# Minibinder variants against a Chloroflexota alcohol dehydrogenase-like domain

The surface covered by the binder was a patch of beta strands bordered by loops and helices, with both nonpolar and charged side chains. It belonged to an alcohol dehydrogenase-like N-terminal domain-containing protein from a Chloroflexota bacterium. All structures and binding outcomes here were computed, not measured.

Target sequence: MENKSNEIIKVKKMKAIVYTKYGSPDVLQFKEVEKPTPKDNEVLVKVHAASINAADLDALRGSFQVSRKPRYKILGSDLAGRIEAVGRNVKQFQPSDEIFVDLSECGFGAFAEYVCVPEMI

Starting minibinder, 76 residues: MKELKEKKLKEILKYFKKKKPDSRGFVLIDSETGEIWVGRYKDGEPKILKVDDIKEALEVIKEYEKEYEKYKKENQ

Co-folded model of the target and the binder:
């Protein structure tokens, strides 16, 4: 009777603009990547819009990075979006809240369908 | 519904313009339909266009960045 499966633990995918090496904008690629899950103090934001600023360019070129080879990174520091989910310790936001956020000091990631954002930024 | 979408777009564009006088480039993504728009401010006005896929949007963003870098160097 029991139909056992491990598909429940399979991670959902999303589309994003990524880079796997530092360089000019020519290194940017469109890829399907893992959809993130918010940690206890994070919110999951469904991105409606994203913009590029100087911080994105610095990150892409590797100008201030300690690591020489990012695993992969997602471009985008300015975003507008809607909160889809919240981590269990989030107090100030709730699903369906609309937000504008600058991610330049917390890891970028706005050029994706979803991004996790710390509640306290 | 169409009017609500246009109002939201105007607020997003105002926010991006506030972050800098002429933004380098931005992408608008309708997560529900998959529609993609790319744009930037030029002469204080938002110019946007719909694109067929993310590859096309990426190429437009690359071109906008090249233009911004050229502008930055000429005004440095």
């Amino acid at each position: 009777m029991e139909n056992k499966s491990n598909e429940i633990i399979k991670v959902k995918k999303m589309k994003a603009i990524v880079y796997t090496k530092y360089g000019s904008p020519d290194v940017l690629q469109f890829k399907e990547v893992e959809k993130p899950t918010p940690k206890d103090n994070e919110v999951l934001v469904k991105v409606h819009a994203a913009s590029i600023n100087a911080a994105d360019l610095d990150a892409l070129r590797g100008s201030f990075q300690v690591s020489r080879k990012p695993r992969y990174k997602i471009l985008g520091s300015d975003l507008a979006g809607r909160i889809e989910a919240v981590g269990r310790n989030v107090k100030q936001f709730q699903p369906s809240d609309e937000i504008f956020v600058d991610l330049s000091e917390c890891g970028f990631g706005a050029f994706a369908e979803y991004v996790c954002v710390p509640e306290m930024i | 519904m169409k009017e609500l979408k246009e109002k939201k777009l105007k607020e997003i564009l105002k926010y991006f313009k506030k972050k800098k006088p002429d933004s380098r480039g931005f992408v608008l993504i309708d997560s529900e339909t998959g529609e993609i728009w790319v744009g930037r401010y030029k002469d204080g006005e938002p110019k946007i266009l719909k694109v067929d896929d993310i590859k096309e949007a990426l190429e437009v963003i690359k071109e906008y960045e090249k233009e911004y870098e050229k502008y930055k160097k000429e005004n440095q």

In the starting model, the binder's first strand made backbone hydrogen bonds with target H48, A50 and I52. Its first helix lay against target A49, A80 and F100, and its second against target I17, P25, L28 and F30. Each variant was made from the running best, initially the starting design, and compared with it.

## 1. L28S

Binder L28, in the first strand, only grazed target H48 and A49. Against the target, the L28S variant was predicted to perform on par with the running best. The serine hydrogen-bonded to the backbone of target H48 and rested against A49, while the binder shifted and traded contacts elsewhere. The added bond brought no net benefit, and leucine stayed.

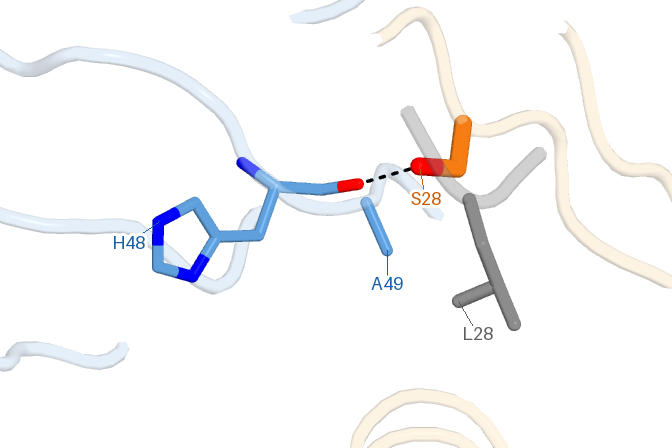
L28S beside target H48 and A49, with the old side chain in gray, the new one in orange and target residues in blue. Only one of the repeated predictions is pictured each time, with dashes for its possible hydrogen bonds; only those that persist from model to model count as bonds in the text.

## 2. E32A and E69A

Binder E32, in a loop, formed a salt bridge with target R82, while E69, in the second helix, just reached target R61. The two replacements left the binder's predicted hold looser. No reliable pose emerged. Alanine cannot pair with arginine, so the lost bridge was a plausible cause, but neither replacement was tested alone.

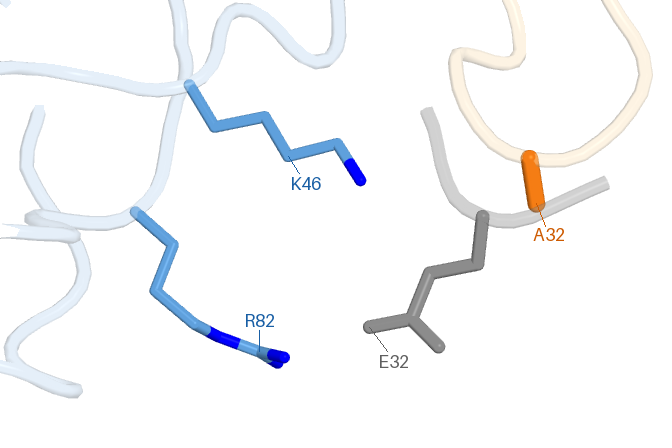
E32A with target K46 and R82.

## 3. K8D and E65K

Binder K8, in the first helix, made a salt bridge with target E98, and E65, in the second, lay against target P25 and L57. Swapped into the running best, K8D and E65K severely impaired predicted binding. The binder could not be placed with confidence. Reversing both charges may have caused repulsion near target E98 and R61, though the two effects could not be separated.

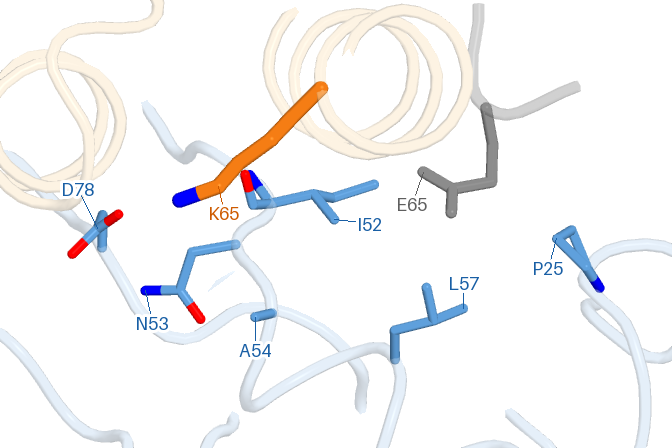
E65K, laid onto the earlier pose, with target P25, I52 and L57.

## 4. Y15F

Binder Y15, in the first helix, rested against target F100. For Y15F, the computed binding verdict was neutral. Phenylalanine kept the same contact, suggesting that the ring did the packing and the hydroxyl added little. Tyrosine was retained.

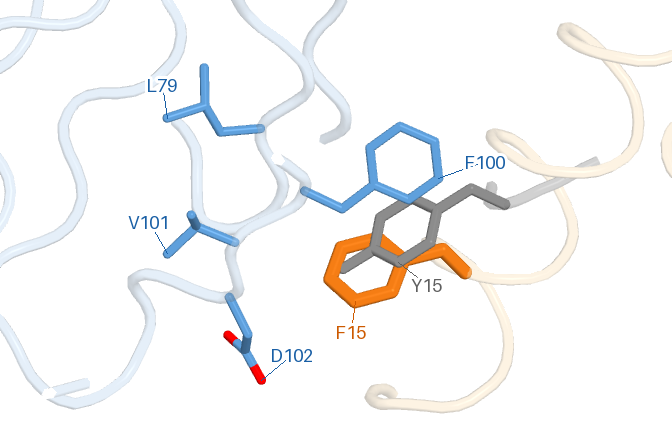
Y15F with target L79, F100, V101 and D102.

## 5. K19D

Binder K19, at the end of the first helix, formed a salt bridge with target D102. K19D amounted to a predicted setback. There was no trustworthy pose to inspect, but aspartate could not preserve that bridge and may have been repelled by target D102 and D78.

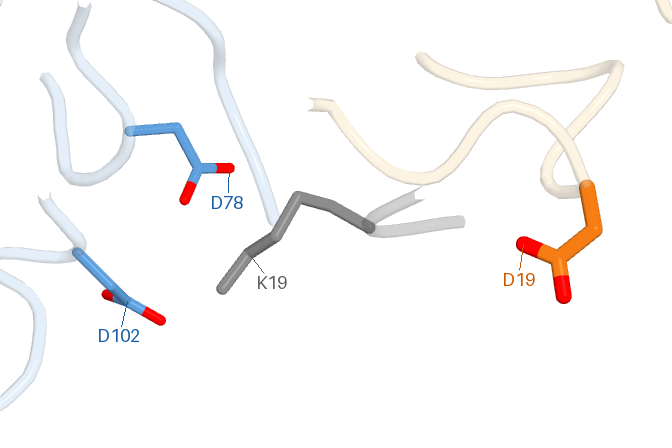
K19D, laid onto the earlier pose, with target D78 and D102.

## 6. K19I

Here the binder lysine paired with target D102 gave way to a nonpolar side chain. The K19I variant lost predicted affinity. Its placement was also uncertain. Since an uncharged replacement hurt as well as an acidic one, losing the positive charge was the simplest explanation for both.

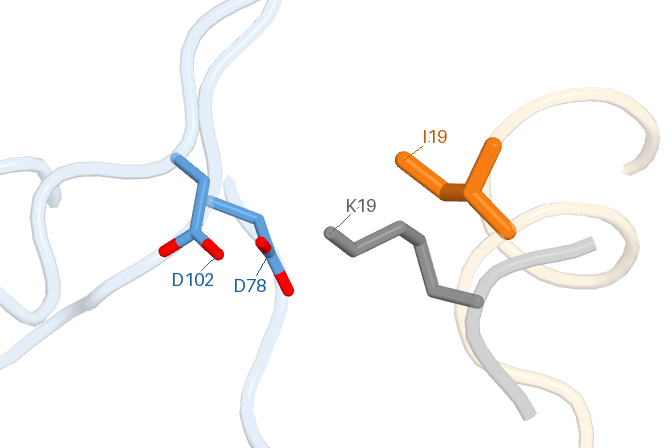
K19I with target D78 and D102.

## 7. F16S

Binder F16, in the first helix, nestled against target A49, A50, S51 and D78. The F16S variant performed worse than the running best in the prediction. No dependable pose was obtained, but serine was probably too small and polar to cover the surface beneath the ring.

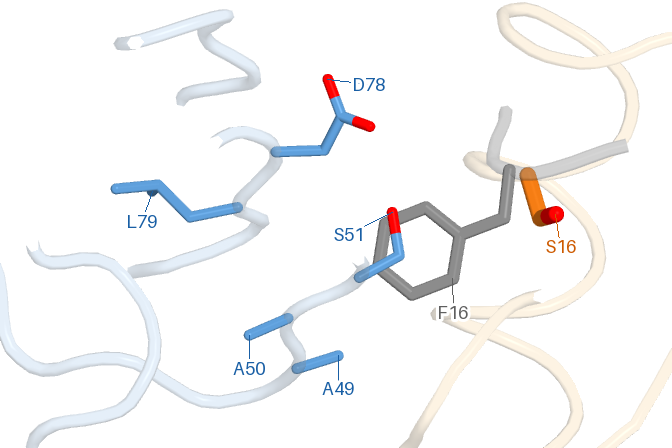
F16S with target A49, A50, S51, D78 and L79.

## 8. L58R

Binder L58, in the second helix, touched target L28. L58R left the modelled hold on the target tighter, and this variant became the running best.

The arginine lay along target P25 and D26 and hydrogen-bonded to the backbone of target L28. The pose shifted, bringing binder F16 against target L79 and A80, and binder I29 against target A112. Arginine probably suited this site because its long stem could pack while its positive tip donated a hydrogen bond near an acidic residue.

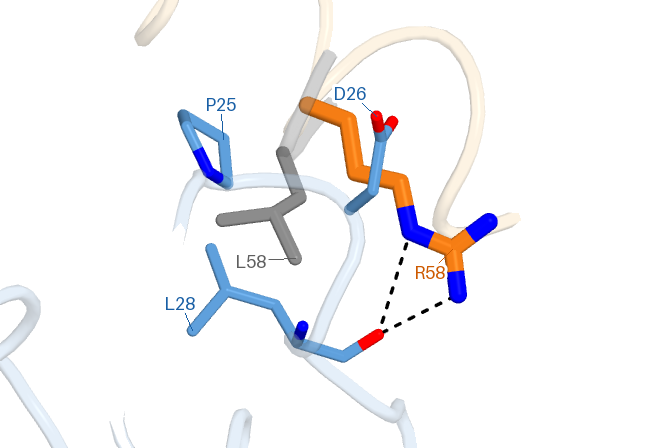
L58R, with the old binder laid onto the new pose, beside target P25, D26 and L28.

## 9. G25F and R58I

Binder G25, in the first strand, shared a backbone hydrogen bond with target I52, and R58 engaged target P25, D26 and L28. Introduced together, G25F and R58I impaired predicted binding.

In a shifted pose, the phenylalanine leaned on target I52 without the backbone bond, and the isoleucine met target I17 instead of the arginine's partners. Disturbed strand pairing, loss of the arginine's contacts or both could have been responsible.

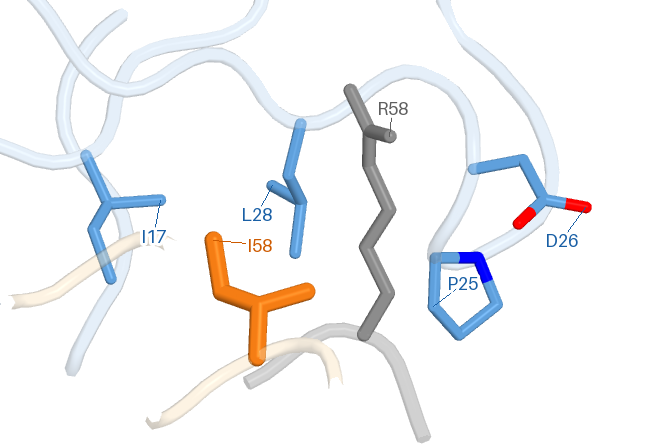
R58I with target I17, P25, D26 and L28.

## 10. E65D

In the running best, binder E65 touched target L57 and formed a salt bridge with target R61. The predicted verdict on E65D was neutral. Aspartate preserved both interactions, so the site appeared to tolerate a shorter acidic side chain. Glutamate stayed.

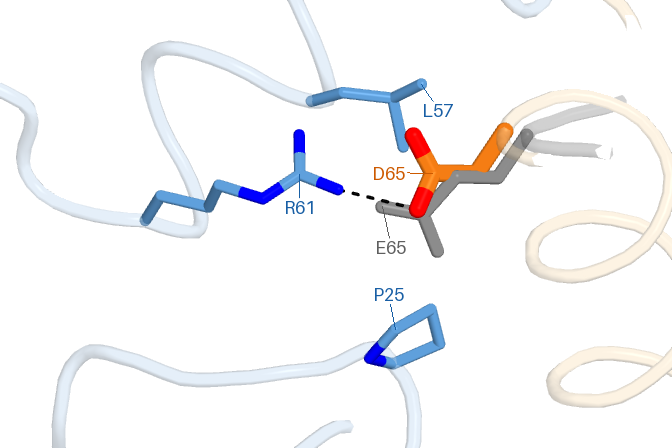
E65D with target P25, L57 and R61.

## 11. R24F and I54F

Binder R24, in the first strand, only brushed target I52, while I54, in the second helix, sat against target I17, L28, Q29 and F30. R24F with I54F amounted to a large predicted improvement, and both were carried forward.

Binder F24 made a backbone hydrogen bond with target I52 and contacted N53, A54 and L57, while nearby binder D22 gained packing and a backbone bond with target A54. Binder F54 kept the isoleucine's partners. Longer strand pairing and fuller coverage of a nonpolar patch were both plausible reasons, and the credit could not be assigned to either replacement.

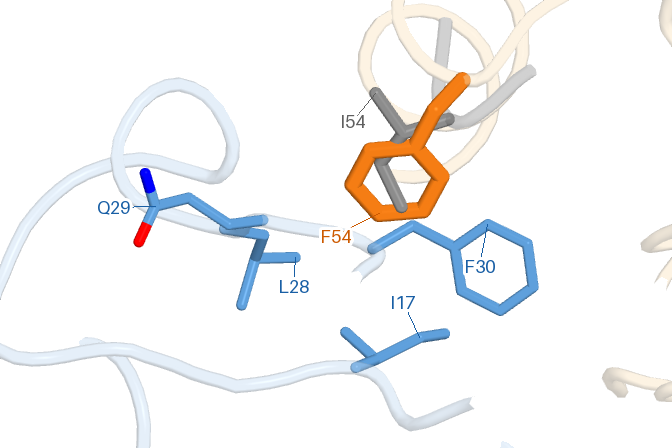
I54F with target I17, L28, Q29 and F30.

## 12. Y64I

Binder Y64, in the second helix, leaned on target I52. The Y64I variant gained predicted affinity and became the running best.

Isoleucine kept that contact, while binder D22 lost its backbone bond to target A54 and binder F24 drew away from target N53 and A54. A compact aliphatic side chain may have fitted target I52 better, but the contacts did not explain the gain.

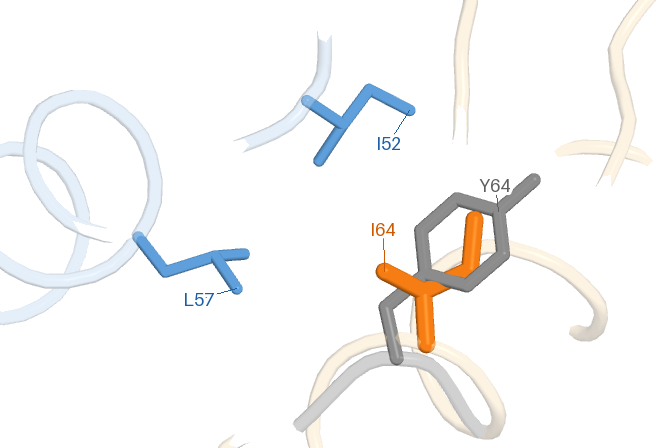
Y64I with target I52 and L57.

## 13. G25E

Binder G25, bonded through its backbone to target I52, was this time replaced alone. The G25E variant was predicted to perform far worse than the running best.

The backbone bond survived, but binder D22 lost its packing with target A54, as did binder R58 with target D26 and L28. A side chain here may have crowded the interface, which would also fit the earlier variant containing G25F. The charge may have added a further cost.

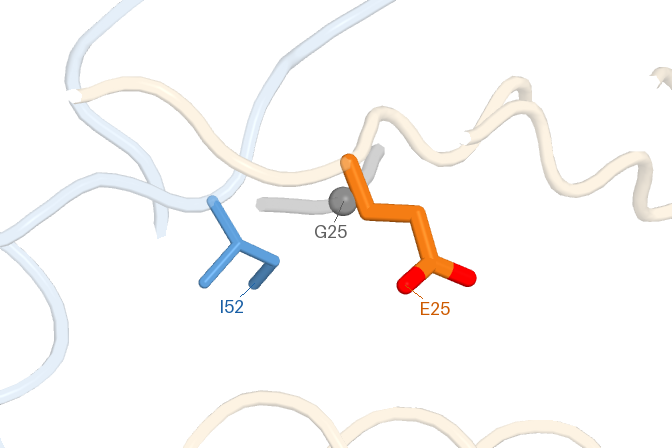
G25E with target I52.

## 14. F24E

Binder F24 also paired with the backbone of target I52. F24E left the predicted hold much looser. Glutamate scarcely reached I52, the backbone bond disappeared, and binder D22 parted from target A54. Arginine had likewise made little contact from this position, so phenylalanine may have seated the strand better than either flexible, charged residue.

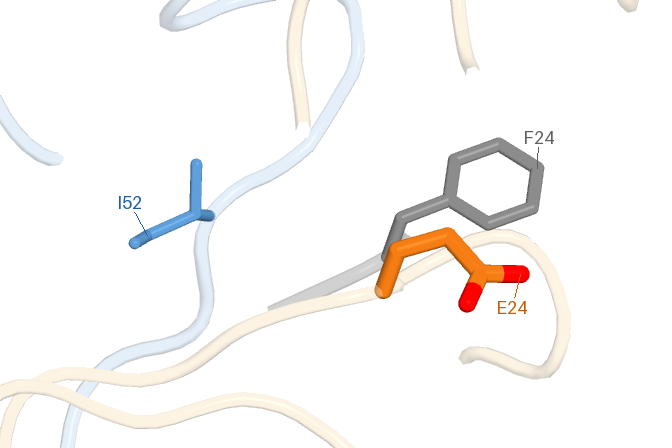
F24E with target I52.

## 15. K20R and F54E

Binder K20, in the loop after the first helix, formed salt bridges with target D78 and D102, and F54 covered target I17, L28, Q29 and F30. Swapped into the running best, K20R and F54E did not appreciably alter predicted binding, and neither was kept.

The arginine moved to target N53, while binder K19 picked up a bridge to target D102. The glutamate touched target F30 and hydrogen-bonded to its backbone. New interactions may have offset those lost, and a ring at binder position 54 appeared dispensable, at least in this combination.

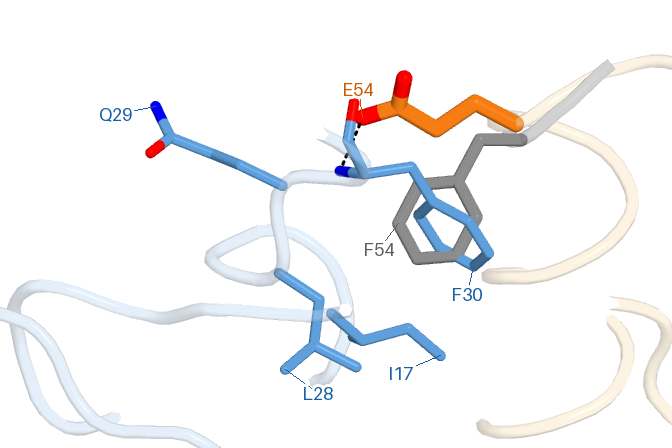
F54E with target I17, L28, Q29 and F30.

## 16. R58L and Y68F

Binder R58 lay against target P25, D26 and L28, bonding to the backbone of the last. Farther along the second helix, Y68 touched target A54, L57 and D58 and hydrogen-bonded to D58. For R58L with Y68F, the computed verdict was unfavorable.

Leucine retained only the packing with target L28, and phenylalanine only that with target A54 and L57. Each replacement thus removed a hydrogen bond. The earlier L58R result suggested that reversing it contributed, while the cost of losing the tyrosine hydroxyl remained unknown.

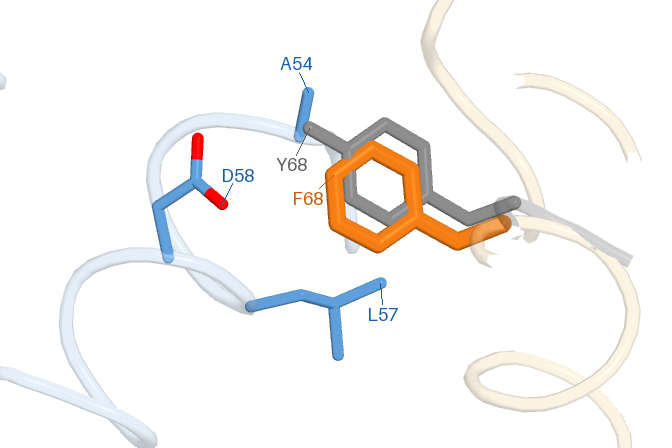
Y68F with target A54, L57 and D58.

## 17. F16Y

In the running best, binder F16 was surrounded by target A49, A50, S51, D78, L79 and F100. F16Y amounted to a large predicted setback.

Tyrosine hydrogen-bonded to the backbones of target L79 and A80, but no longer touched A49, A50 or S51. Accommodating the hydroxyl probably pulled the ring off that strand, at a cost the new bonds did not repay.

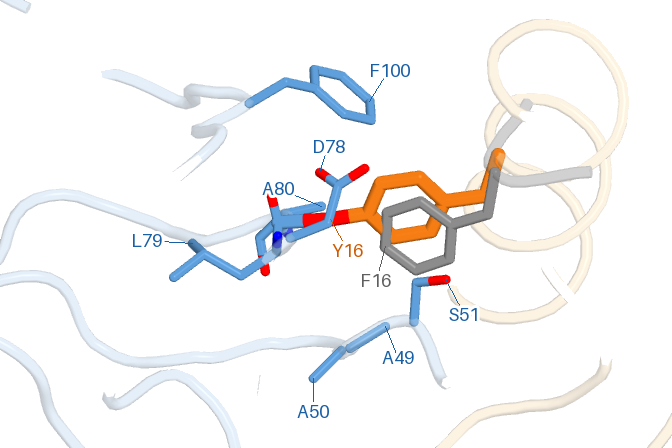
F16Y with target A49, A50, S51, L79, A80 and F100.

## 18. F16T

The same binder ring, lying between target A49 to S51 and D78, L79 and F100, was exchanged for a short, branched side chain. The F16T variant lost predicted affinity. Threonine made only glancing contact with target S51, D78 and F100. Like serine, it probably left the site underfilled.

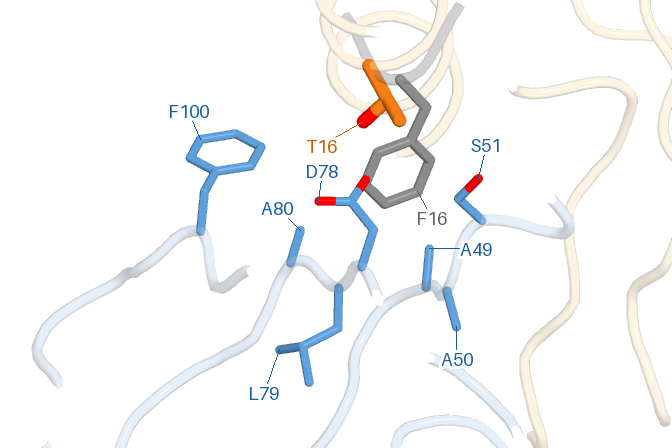
F16T with target A49, S51, D78, L79 and F100.

## The overall best design

The best design was variant 12, which carried R24F, I54F, L58R and Y64I. It was predicted to bind far better than the starting design, and its interface was modelled with confidence.

Final sequence: MKELKEKKLKEILKYFKKKKPDSFGFVLIDSETGEIWVGRYKDGEPKILKVDDFKEAREVIKEIEKEYEKYKKENQ

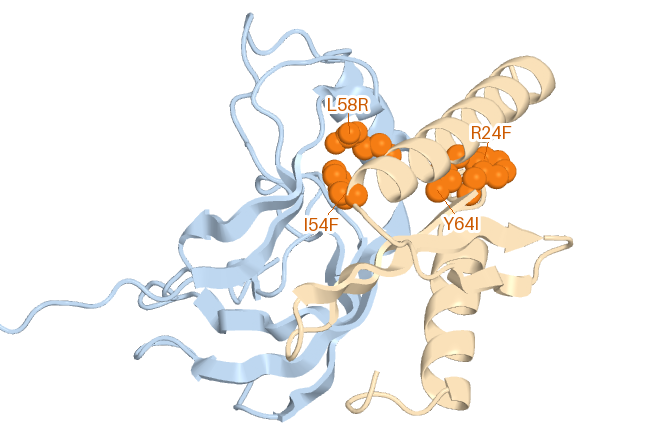
The whole final complex, with the target in pale blue, the binder in pale orange and side chains that differ from the start as orange spheres.

## What this target wants from a binder

The predictions favored a binder strand paired with target A50 and I52, flanked by closely fitting helices. On that strand, they preferred phenylalanine at position 24 and glycine at 25. On the first helix, position 16 called for phenylalanine, whereas 15 accepted either phenylalanine or tyrosine. On the second helix, they favored arginine at 58, reaching target P25, D26 and L28, and isoleucine over tyrosine at 64. Phenylalanine at 54 covered a nonpolar patch, though its own contribution was never isolated.

Around this core, the predictions favored complementary charges, most clearly lysine at binder position 19 near target D78 and D102. Either acidic residue served at 65, opposite target R61. Support for binder K8, E32 and Y68 came only from paired replacements.

The choices to avoid, by these predictions, were glutamate at binder position 24 or 25, a small or hydroxyl-bearing side chain at 16, a return to leucine at 58, and loss of the positive charge at 19.